User: The target is the ribonuclease VapC from Deinococcus: MIRLLLDTDTISLAVRGEGAVRRHLAATPLTELAVSSVTLMELEFGLSLKPARRAAVEAALSLWLPQVTVLDYGPQDALITAHIRVALRQQGQPTQPYDLLNAGMALARGLMLVTHNTREYERVDGLRLADWMGDTI

The starting antibody Fv, with VH and VL each numbered sequentially, is: VH: EVQLVESGGGLVKPGGSLKLSCAASGFNFDSGVASWVRQSPEKRLEWVATINPRYGVEYYPDSVKGRFTISRDNAKNTLYLQMSSLRSDDTAIYYCTRGISKDWALAYWGQGTILTVSS VL: DIVVTQSPKFMSTSAGDRVSITCKARQDIGNYLNWYQQKPGQSPKLLIYRASNRFTGVPDRFTGSGSGTDFTLTISSVQSEDVADYFCQQTQSGHSTFGAGTKLELK

Predicted structure:
């Protein structure tokens, strides 16, 4: 059963071997991990901007990422994202819309969002967060 | 003072339906994560439904998905659990609960209402 | 679902004793573990959330510790009102699960 949605920053930290991220990745069954199609877009964008790094980054990712489920961003994800965006605006705390796409998916699907950018997401009520840079989730 | 009072439990035959209610005071269901948790005769606790009304999401475990529906009525400040296709293993005390903030820890519990599913 | 296993199932102790109840998760759940107390004839009530944070009004003799897969609830000096069932709960995933419980009795 999928439990965790990894964001782009977490994946980048795993490639660079920063913090506890590789330890968490090794301790978690890959069948419980997902990335969104939005995160795949961000990864490909970054690799296309810096093509000299592609071979090294893809080699590091080939050890595990192909076994992780890719979730398509669908209508229910979009609906919940819109509701989050309205609620944050009404609270005077608007967040950049792209940051909310993975938050909306995580809420819609009952997943924990794994991110190093926990500050931006802690305003989303009911969203479970983990930061794999530390030894705790 | 937060209070949660469940009602609507009773004796039902297998395959039957029942709707539980939870009246709240001291807070509103329109702005918090609320859940139903049941406790079997063997005292095992099982989560069975959650609603996050601000964002319009509902969560269910596989054991009840498709059979149970959580809902709320903001005007009455009341949480509901509509149950159908009841089985004997749905026999339990059903608690209405409310989580604290973002941690999903269940800070407030009602006294429970008893559902018995028996032939 | 993430299985959490409590031990012991039963504990008989004397007033004033220090006791520990353990909860073990099958997978790394970080600190997303809560502890509840259920006294005879009452609803559960929250003691500890996020492994180590004491909920409002909970006496400081109750302490939660651990992270990852191994968690402990400690009562530093058991009192007669602590006779209860104790449950852990993981909330790391959207499908939260509870331990089977530990019954604490006084001799």

Model: All structures and binding outcomes here are computed predictions, not measurements.

User: The first step is VH Y59F/S101R with VL S93E. VH Tyr59 lies against target Leu107 and Gly110, hydrogen-bonding to the Leu107 backbone. VH Ser101 grazes target Asp125, and the VL Ser93 backbone bonds to target Arg128. Is this variant expected to bind worse?

Model: Yes, it is predicted to bind worse, so the starting sequence remains the working design. The variant cannot be placed reliably on the target. Phenylalanine lacks the hydroxyl for the Leu107 bond, but any of the three mutations could be responsible.

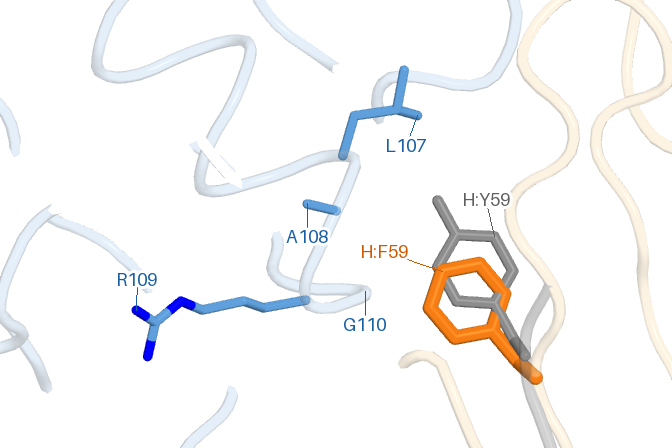
VH Y59F beside target Leu107 to Gly110, with the old side chain gray, the new one orange and the target blue. Here and below, any dashes link polar atoms that lie close in one sampled model; the text goes by what most predictions agree on, which may be fewer bonds.

User: Next is VL G30L/N31G. Gly30 only brushes target Ile137, and Asn31 has no stable contact. Would this variant outcompete the working design?

Model: Yes, plausibly it would: predicted binding is far better, and it becomes the working design. VL Leu30 reaches lightly toward target Leu4, His24, Met112, Ala130 and Trp132, while VL Gly31 stays free. VH Gly32 and Ser101 also gain hydrogen bonds to target Asp125. Leucine probably suits that largely hydrophobic patch, and glycine may help the loop adjust, though their effects are not separated.

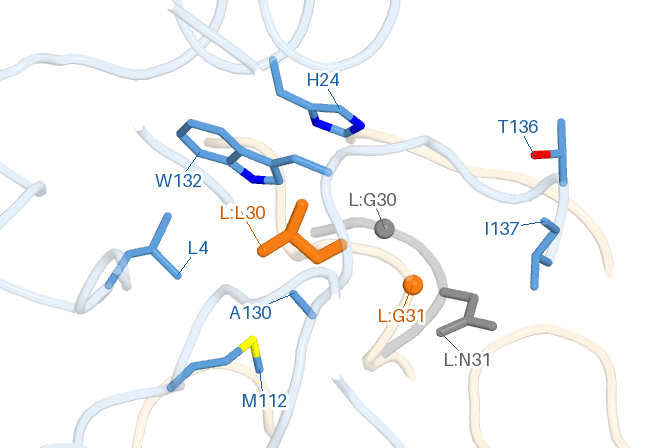
VL G30L/N31G with target Leu4, His24, Met112, Ala130, Trp132 and Ile137.

User: Take VH V57I with VL Q92Y. Val57 touches target Ile80. Gln92 rests against target Arg3 and Met112, bonding to Arg3 and, through its backbone, to target Arg128. Characterise the effect on binding.

Model: Unfavourable: predicted binding suffers, and neither is kept. VH Ile57 adds contact with target Leu107, and VL Tyr92 meets target Leu4 and bonds to Glu32 instead of Arg3. Hydrogen bonds from VH Ser101 and VL Asp28 disappear, which may outweigh those gains.

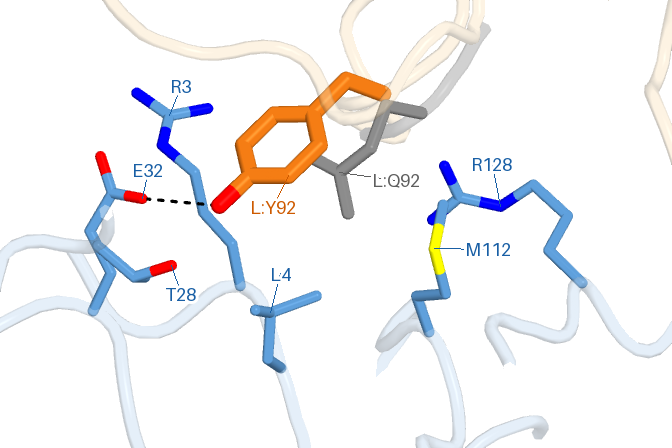
VL Q92Y with target Arg3, Leu4, Glu32, Met112 and Arg128.

User: Consider VH Y55K with VL Y32L. Tyr55 nestles among target His83, Ile84, Leu107, Val124 and Asp125, bonding to His83 and the Asp125 backbone. Tyr32 contacts target Met112 and Arg128 and bonds to the Leu129 backbone. Is predicted binding diminished?

Model: Yes, greatly diminished in the prediction, so the working design stands. No dependable bound arrangement emerges. Two aromatic rings go at once, and putting a charged lysine among mostly nonpolar neighbours is probably costly.

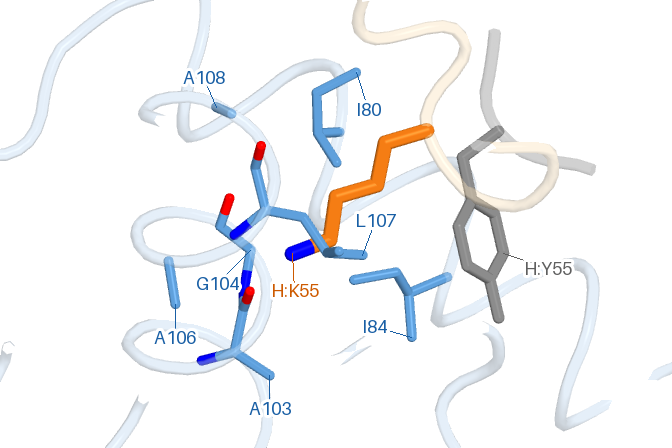
VH Y55K, overlaid on the earlier design's pose, near target Ile80, Ile84 and Leu107.

User: In VL Y32F/G94R, the same Tyr32 changes along with Gly94, which skims target Gly110 and Arg128. What does this do to affinity?

Model: It raises predicted affinity, and both mutations are carried forward. VL Phe32 gives up the bond to target Leu129 but keeps its ring against Met112 and Arg128. VL Arg94 lies over target Gly110 and bonds to the Arg109 backbone, which may more than repay the missing hydroxyl.

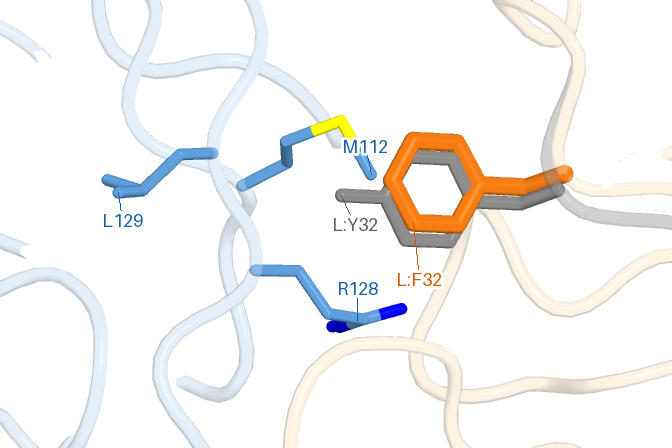
VL Y32F with target Met112, Arg128 and Leu129.

User: Now VH W104F with VL R94K. Trp104 leans on target Arg128 and bonds to the Gly126 backbone, and Arg94 has the contacts just described. Is this variant expected to bind worse?

Model: Yes, far worse by prediction, and it is dropped. VL Lys94 reproduces the arginine's contacts. VH Phe104 touches target Gly126 and Arg128, but both it and VH Ser101 lack the former bonds to Gly126. Losing the indole NH is the likelier cause, though the pair leaves that unproven.

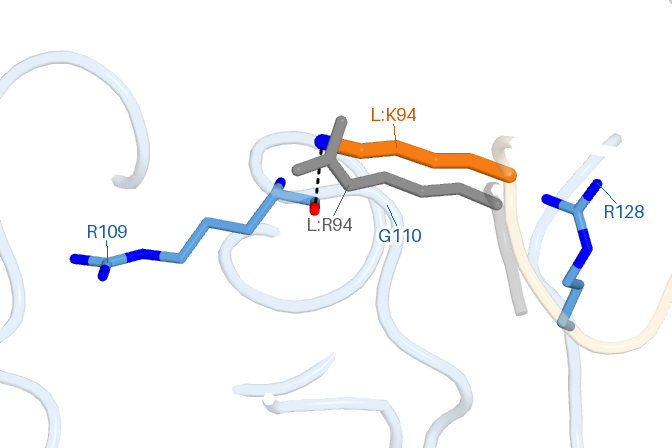
VL R94K with target Arg109, Gly110 and Arg128.

User: This step pairs VH Y59F with VL T91R. Tyr59 still bonds to target Leu107, and the Thr91 backbone bonds to target Arg128. Would the variant outcompete the working design?

Model: No, it is predicted to lose, so nothing changes. VH Phe59 touches target Arg109 and Gly110 without the Leu107 bond, and nearby VH Asn52 and Tyr55 lose hydrogen bonds too. VL Arg91 keeps its backbone bond but brings positive charge close to target Arg128. Either the missing hydroxyl or the repulsion could hurt.

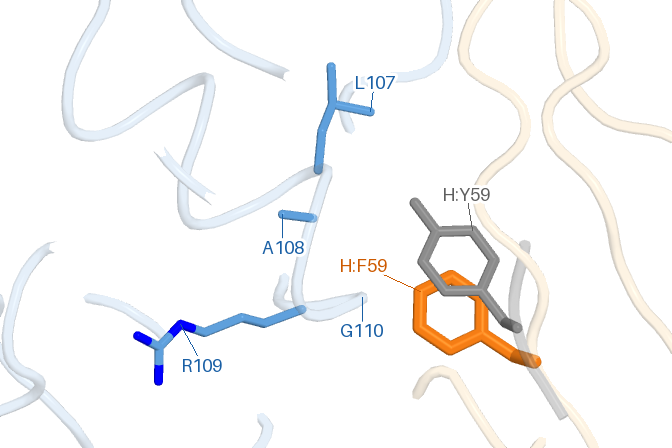
VH Y59F with target Leu107, Ala108, Arg109 and Gly110.

User: In VL Q92L/R94Q/H95N, the outgoing Gln92 and Arg94 side chains bond to target Arg3 and Arg109 respectively, while His95 has no lasting contact. Characterise the effect on binding.

Model: Neutral: predicted binding is essentially unaltered, and the working design stays. Both bonds go, but VL Leu92 meets target Leu4, VL Gln94 stays against target Gly110, and VL Asn95 remains free. New hydrophobic contact may offset the polar losses.

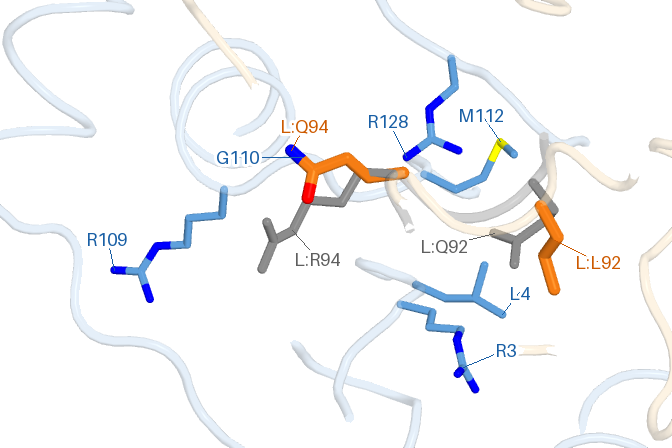
VL Q92L/R94Q with target Arg3, Leu4, Arg109, Gly110 and Met112.

User: Next is VH D30N/R54K with VL H95N. Asp30 and Arg54 both graze target Asp125, Arg54 also brushes target Gln91, and His95 is unengaged. Is predicted binding diminished?

Model: No, it is predicted to be enhanced, and all three are kept. VH Asn30 has no steady contact, VH Lys54 lightly meets target Ala87, Gln91 and Asp125, and VL Asn95 touches target Met1. VL Arg94 loses its hydrogen bond. Removing a negative charge near target Asp125 may help, but the contacts offer no clear explanation.

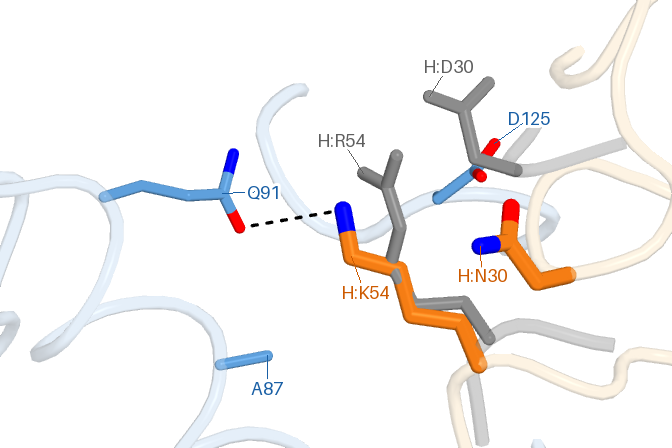
VH D30N/R54K with target Ala87, Gln91 and Asp125.

User: Take VH N52R with VL D28F. Asn52 bonds to the backbone of target Asp125, and Asp28 bonds to target His24 and, through its backbone, Arg3. What does this do to affinity?

Model: It lowers predicted affinity sharply, and the pair is discarded. There is no trustworthy model of the complex to inspect. Both mutations replace small hydrogen-bonding residues with bulky ones, which may not fit.

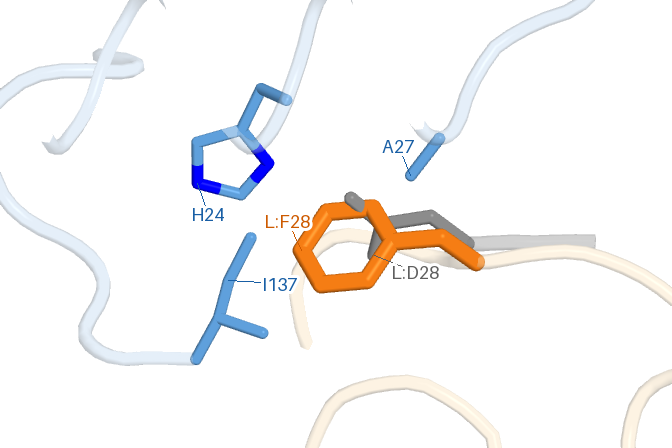
VL D28F, overlaid on the earlier design's pose, near target His24, Ala27 and Ile137.

User: In VL T91L/Q92L, both old residues bond to target Arg128 through their backbones, and Gln92 also engages target Arg3 and Met112. Is this variant expected to bind worse?

Model: Yes, the prediction is worse, and it is set aside. The backbone bonds survive, but VL Leu92 trades target Arg3 and Met112 for Leu4. That leucine also appears in the earlier neutral step, so the cost may come from VL Leu91 or from the different surrounding residues.

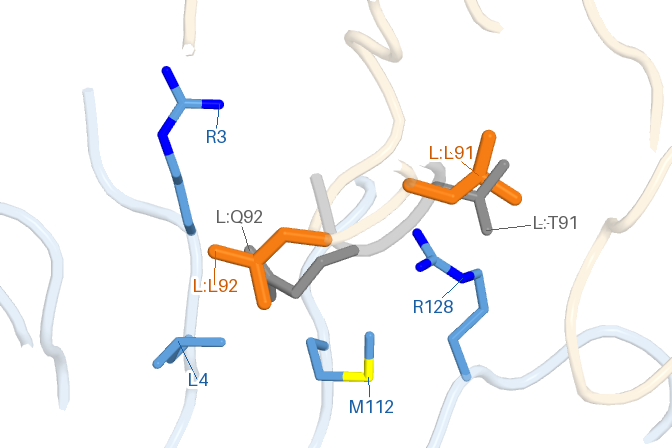
VL T91L/Q92L with target Arg3, Leu4, Met112 and Arg128.

User: VL T91E/Q92Y replaces those same residues, starting from the same contacts. Would it outcompete the working design?

Model: Yes, it is predicted to, and it takes over. Both backbone bonds persist, and VL Tyr92 settles against target Leu4 and Met112 and bonds to Trp132. VH Lys54 gains a salt bridge to target Asp125, although VH Gly32 and Ser101 lose their bonds. VL Glu91 may complement the charge of target Arg128, but shows no salt bridge. Tyr92 sits differently in the unfavourable step with VH V57I, so its value seems to depend on context.

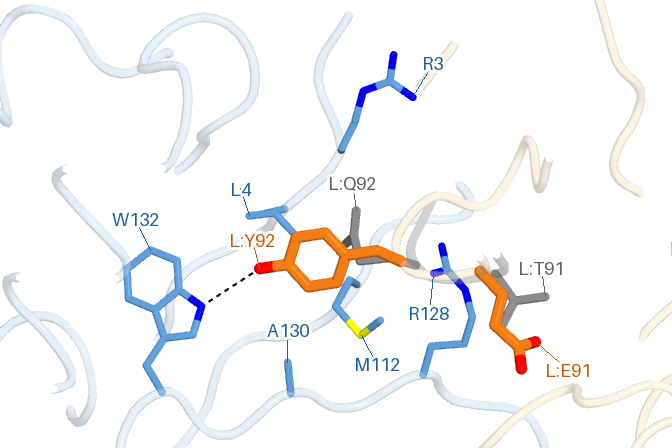
VL T91E/Q92Y with target Arg3, Leu4, Met112, Arg128 and Trp132.

User: Now VH V57I/S101G/A105I with VL F32Y. Val57 touches target Ile80, Ser101 skims target Gly126, Ala105 has no regular contact, and Phe32 covers target Met112 and Ala130. Characterise the effect on binding.

Model: Favourable: predicted binding improves, and all four are adopted. VH Ile57 extends to target Leu107, and VL Tyr32 restores the bond to the target's Leu129 backbone. VH Gly101 and Ile105 make no steady contact, but may reshape their loop, since VH Lys102 gains a backbone bond with target Gly126. No single mutation can take the credit.

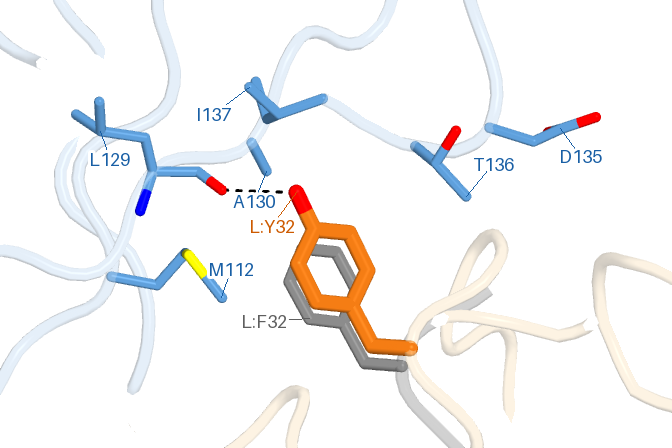
VL F32Y with target Met112, Leu129 and Ala130.

User: Consider VL D28M/G31H. Asp28 bonds to target His24 and touches Ala27, while Gly31 now pairs backbone to backbone with target Asp135. Is predicted binding diminished?

Model: Yes, the predicted loss is large, and neither is retained. VL Met28 and His31 only brush those partners, without the hydrogen bonds. VL Leu30 also loses target Trp132, and VL Ser67 loses its bond to target Asp135, suggesting that the loop no longer sits closely.

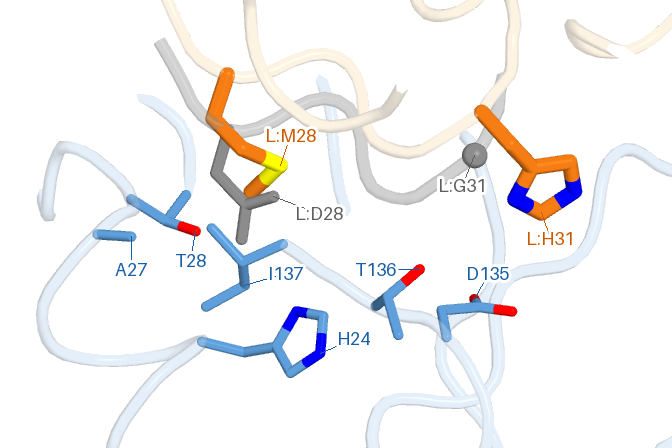
VL D28M/G31H with target His24, Ala27, Thr28, Asp135 and Ile137.

User: Next is VH N52L/I57V with VL R50Q. Asn52 bonds to the target's Asp125 backbone, Ile57 contacts target Ile80 and Leu107, and Arg50 grazes target Thr136 and Ile137. What does this do to affinity?

Model: Nothing meaningful: predicted affinity holds steady, and the working design is unchanged. VH Leu52 loses the bond but touches target Gly126 and Leu107, the residue VH Val57 releases. VL Gln50 rests against target Ile137. Added packing plausibly balances the lost hydrogen bonding.

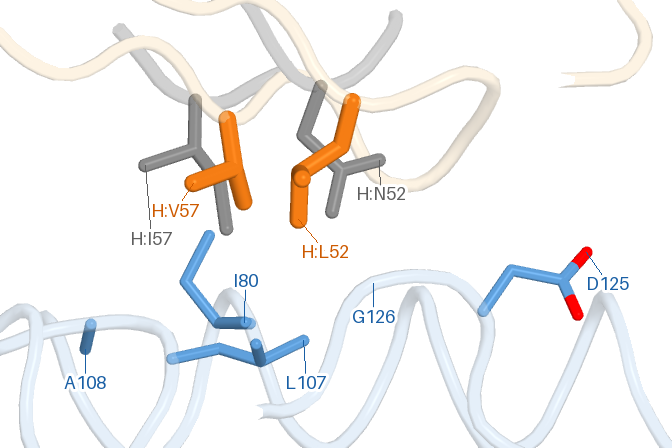
VH N52L/I57V with target Ile80, Leu107, Asp125 and Gly126.

User: In VL L30Q/S96T, Leu30 starts against target His24, Trp132 and Asp135, and Ser96 has no persistent contact. Is this variant expected to bind worse?

Model: Yes, far worse by prediction, so it is not kept. VL Gln30 bonds to the backbones of target Asp131 and Gly134 but leaves Trp132, and VL Gly31 and Ser67 lose their bonds to target Asp135. VL Thr96 stays unengaged. The new polar bonds probably cannot repay the lost hydrophobic contact and the cost of stripping water from glutamine.

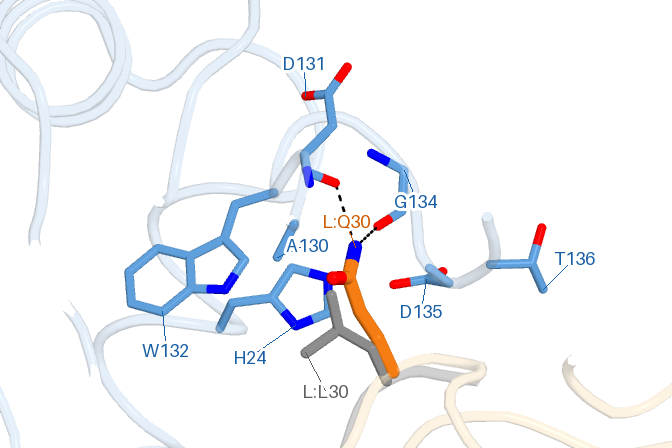
VL L30Q with target His24, Asp131, Trp132, Gly134 and Asp135.

User: Which design is best overall?

Model: It carries VH D30N/R54K/V57I/S101G/A105I and VL G30L/N31G/T91E/Q92Y/G94R/H95N, and is predicted to bind far better than the start. Its sequence is: VH: EVQLVESGGGLVKPGGSLKLSCAASGFNFNSGVASWVRQSPEKRLEWVATINPKYGIEYYPDSVKGRFTISRDNAKNTLYLQMSSLRSDDTAIYYCTRGIGKDWILAYWGQGTILTVSS VL: DIVVTQSPKFMSTSAGDRVSITCKARQDILGYLNWYQQKPGQSPKLLIYRASNRFTGVPDRFTGSGSGTDFTLTISSVQSEDVADYFCQQEYSRNSTFGAGTKLELK

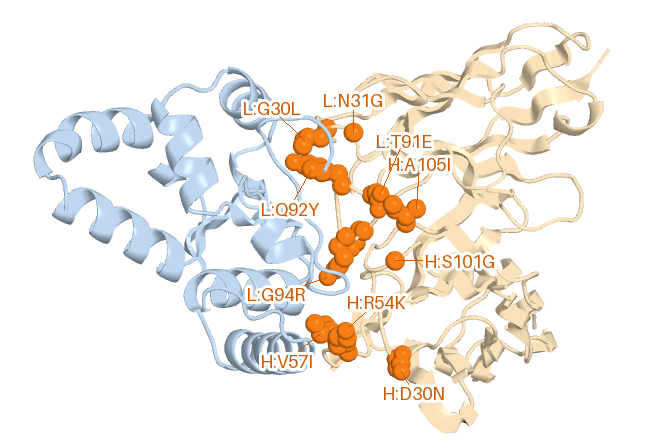
The whole final complex, with the target pale blue, the binder pale orange and side chains that differ from the start as orange spheres.

User: What does this target want from a binder?

Model: On VH, the predictions favour aromatics that also hydrogen-bond to the target backbone: Tyr55 among target His83, Ile84 and Val124, Tyr59 at target Leu107, and Trp104 at target Gly126. They also favour positive charge around target Asp125, supplied by VH Lys54 and Lys102.

On VL, they favour hydrophobic Leu30 and aromatic residues at 32 and 92 across the target's Leu4, Met112 and Trp132 patch, with Tyr92 coming out ahead only alongside Glu91. Small VL Asp28 and Gly31 appear to hold their loop against target His24 and Asp135, and VL Arg94 covers target Gly110.

The predictions argue against removing the rings at VH 55 and VL 32, phenylalanine at VH 59 or 104, arginine at VH 52 or VL 91, a polar residue at VL 30, and bulk at VL 28 or 31. Every step combines mutations, so each single-position preference remains an inference.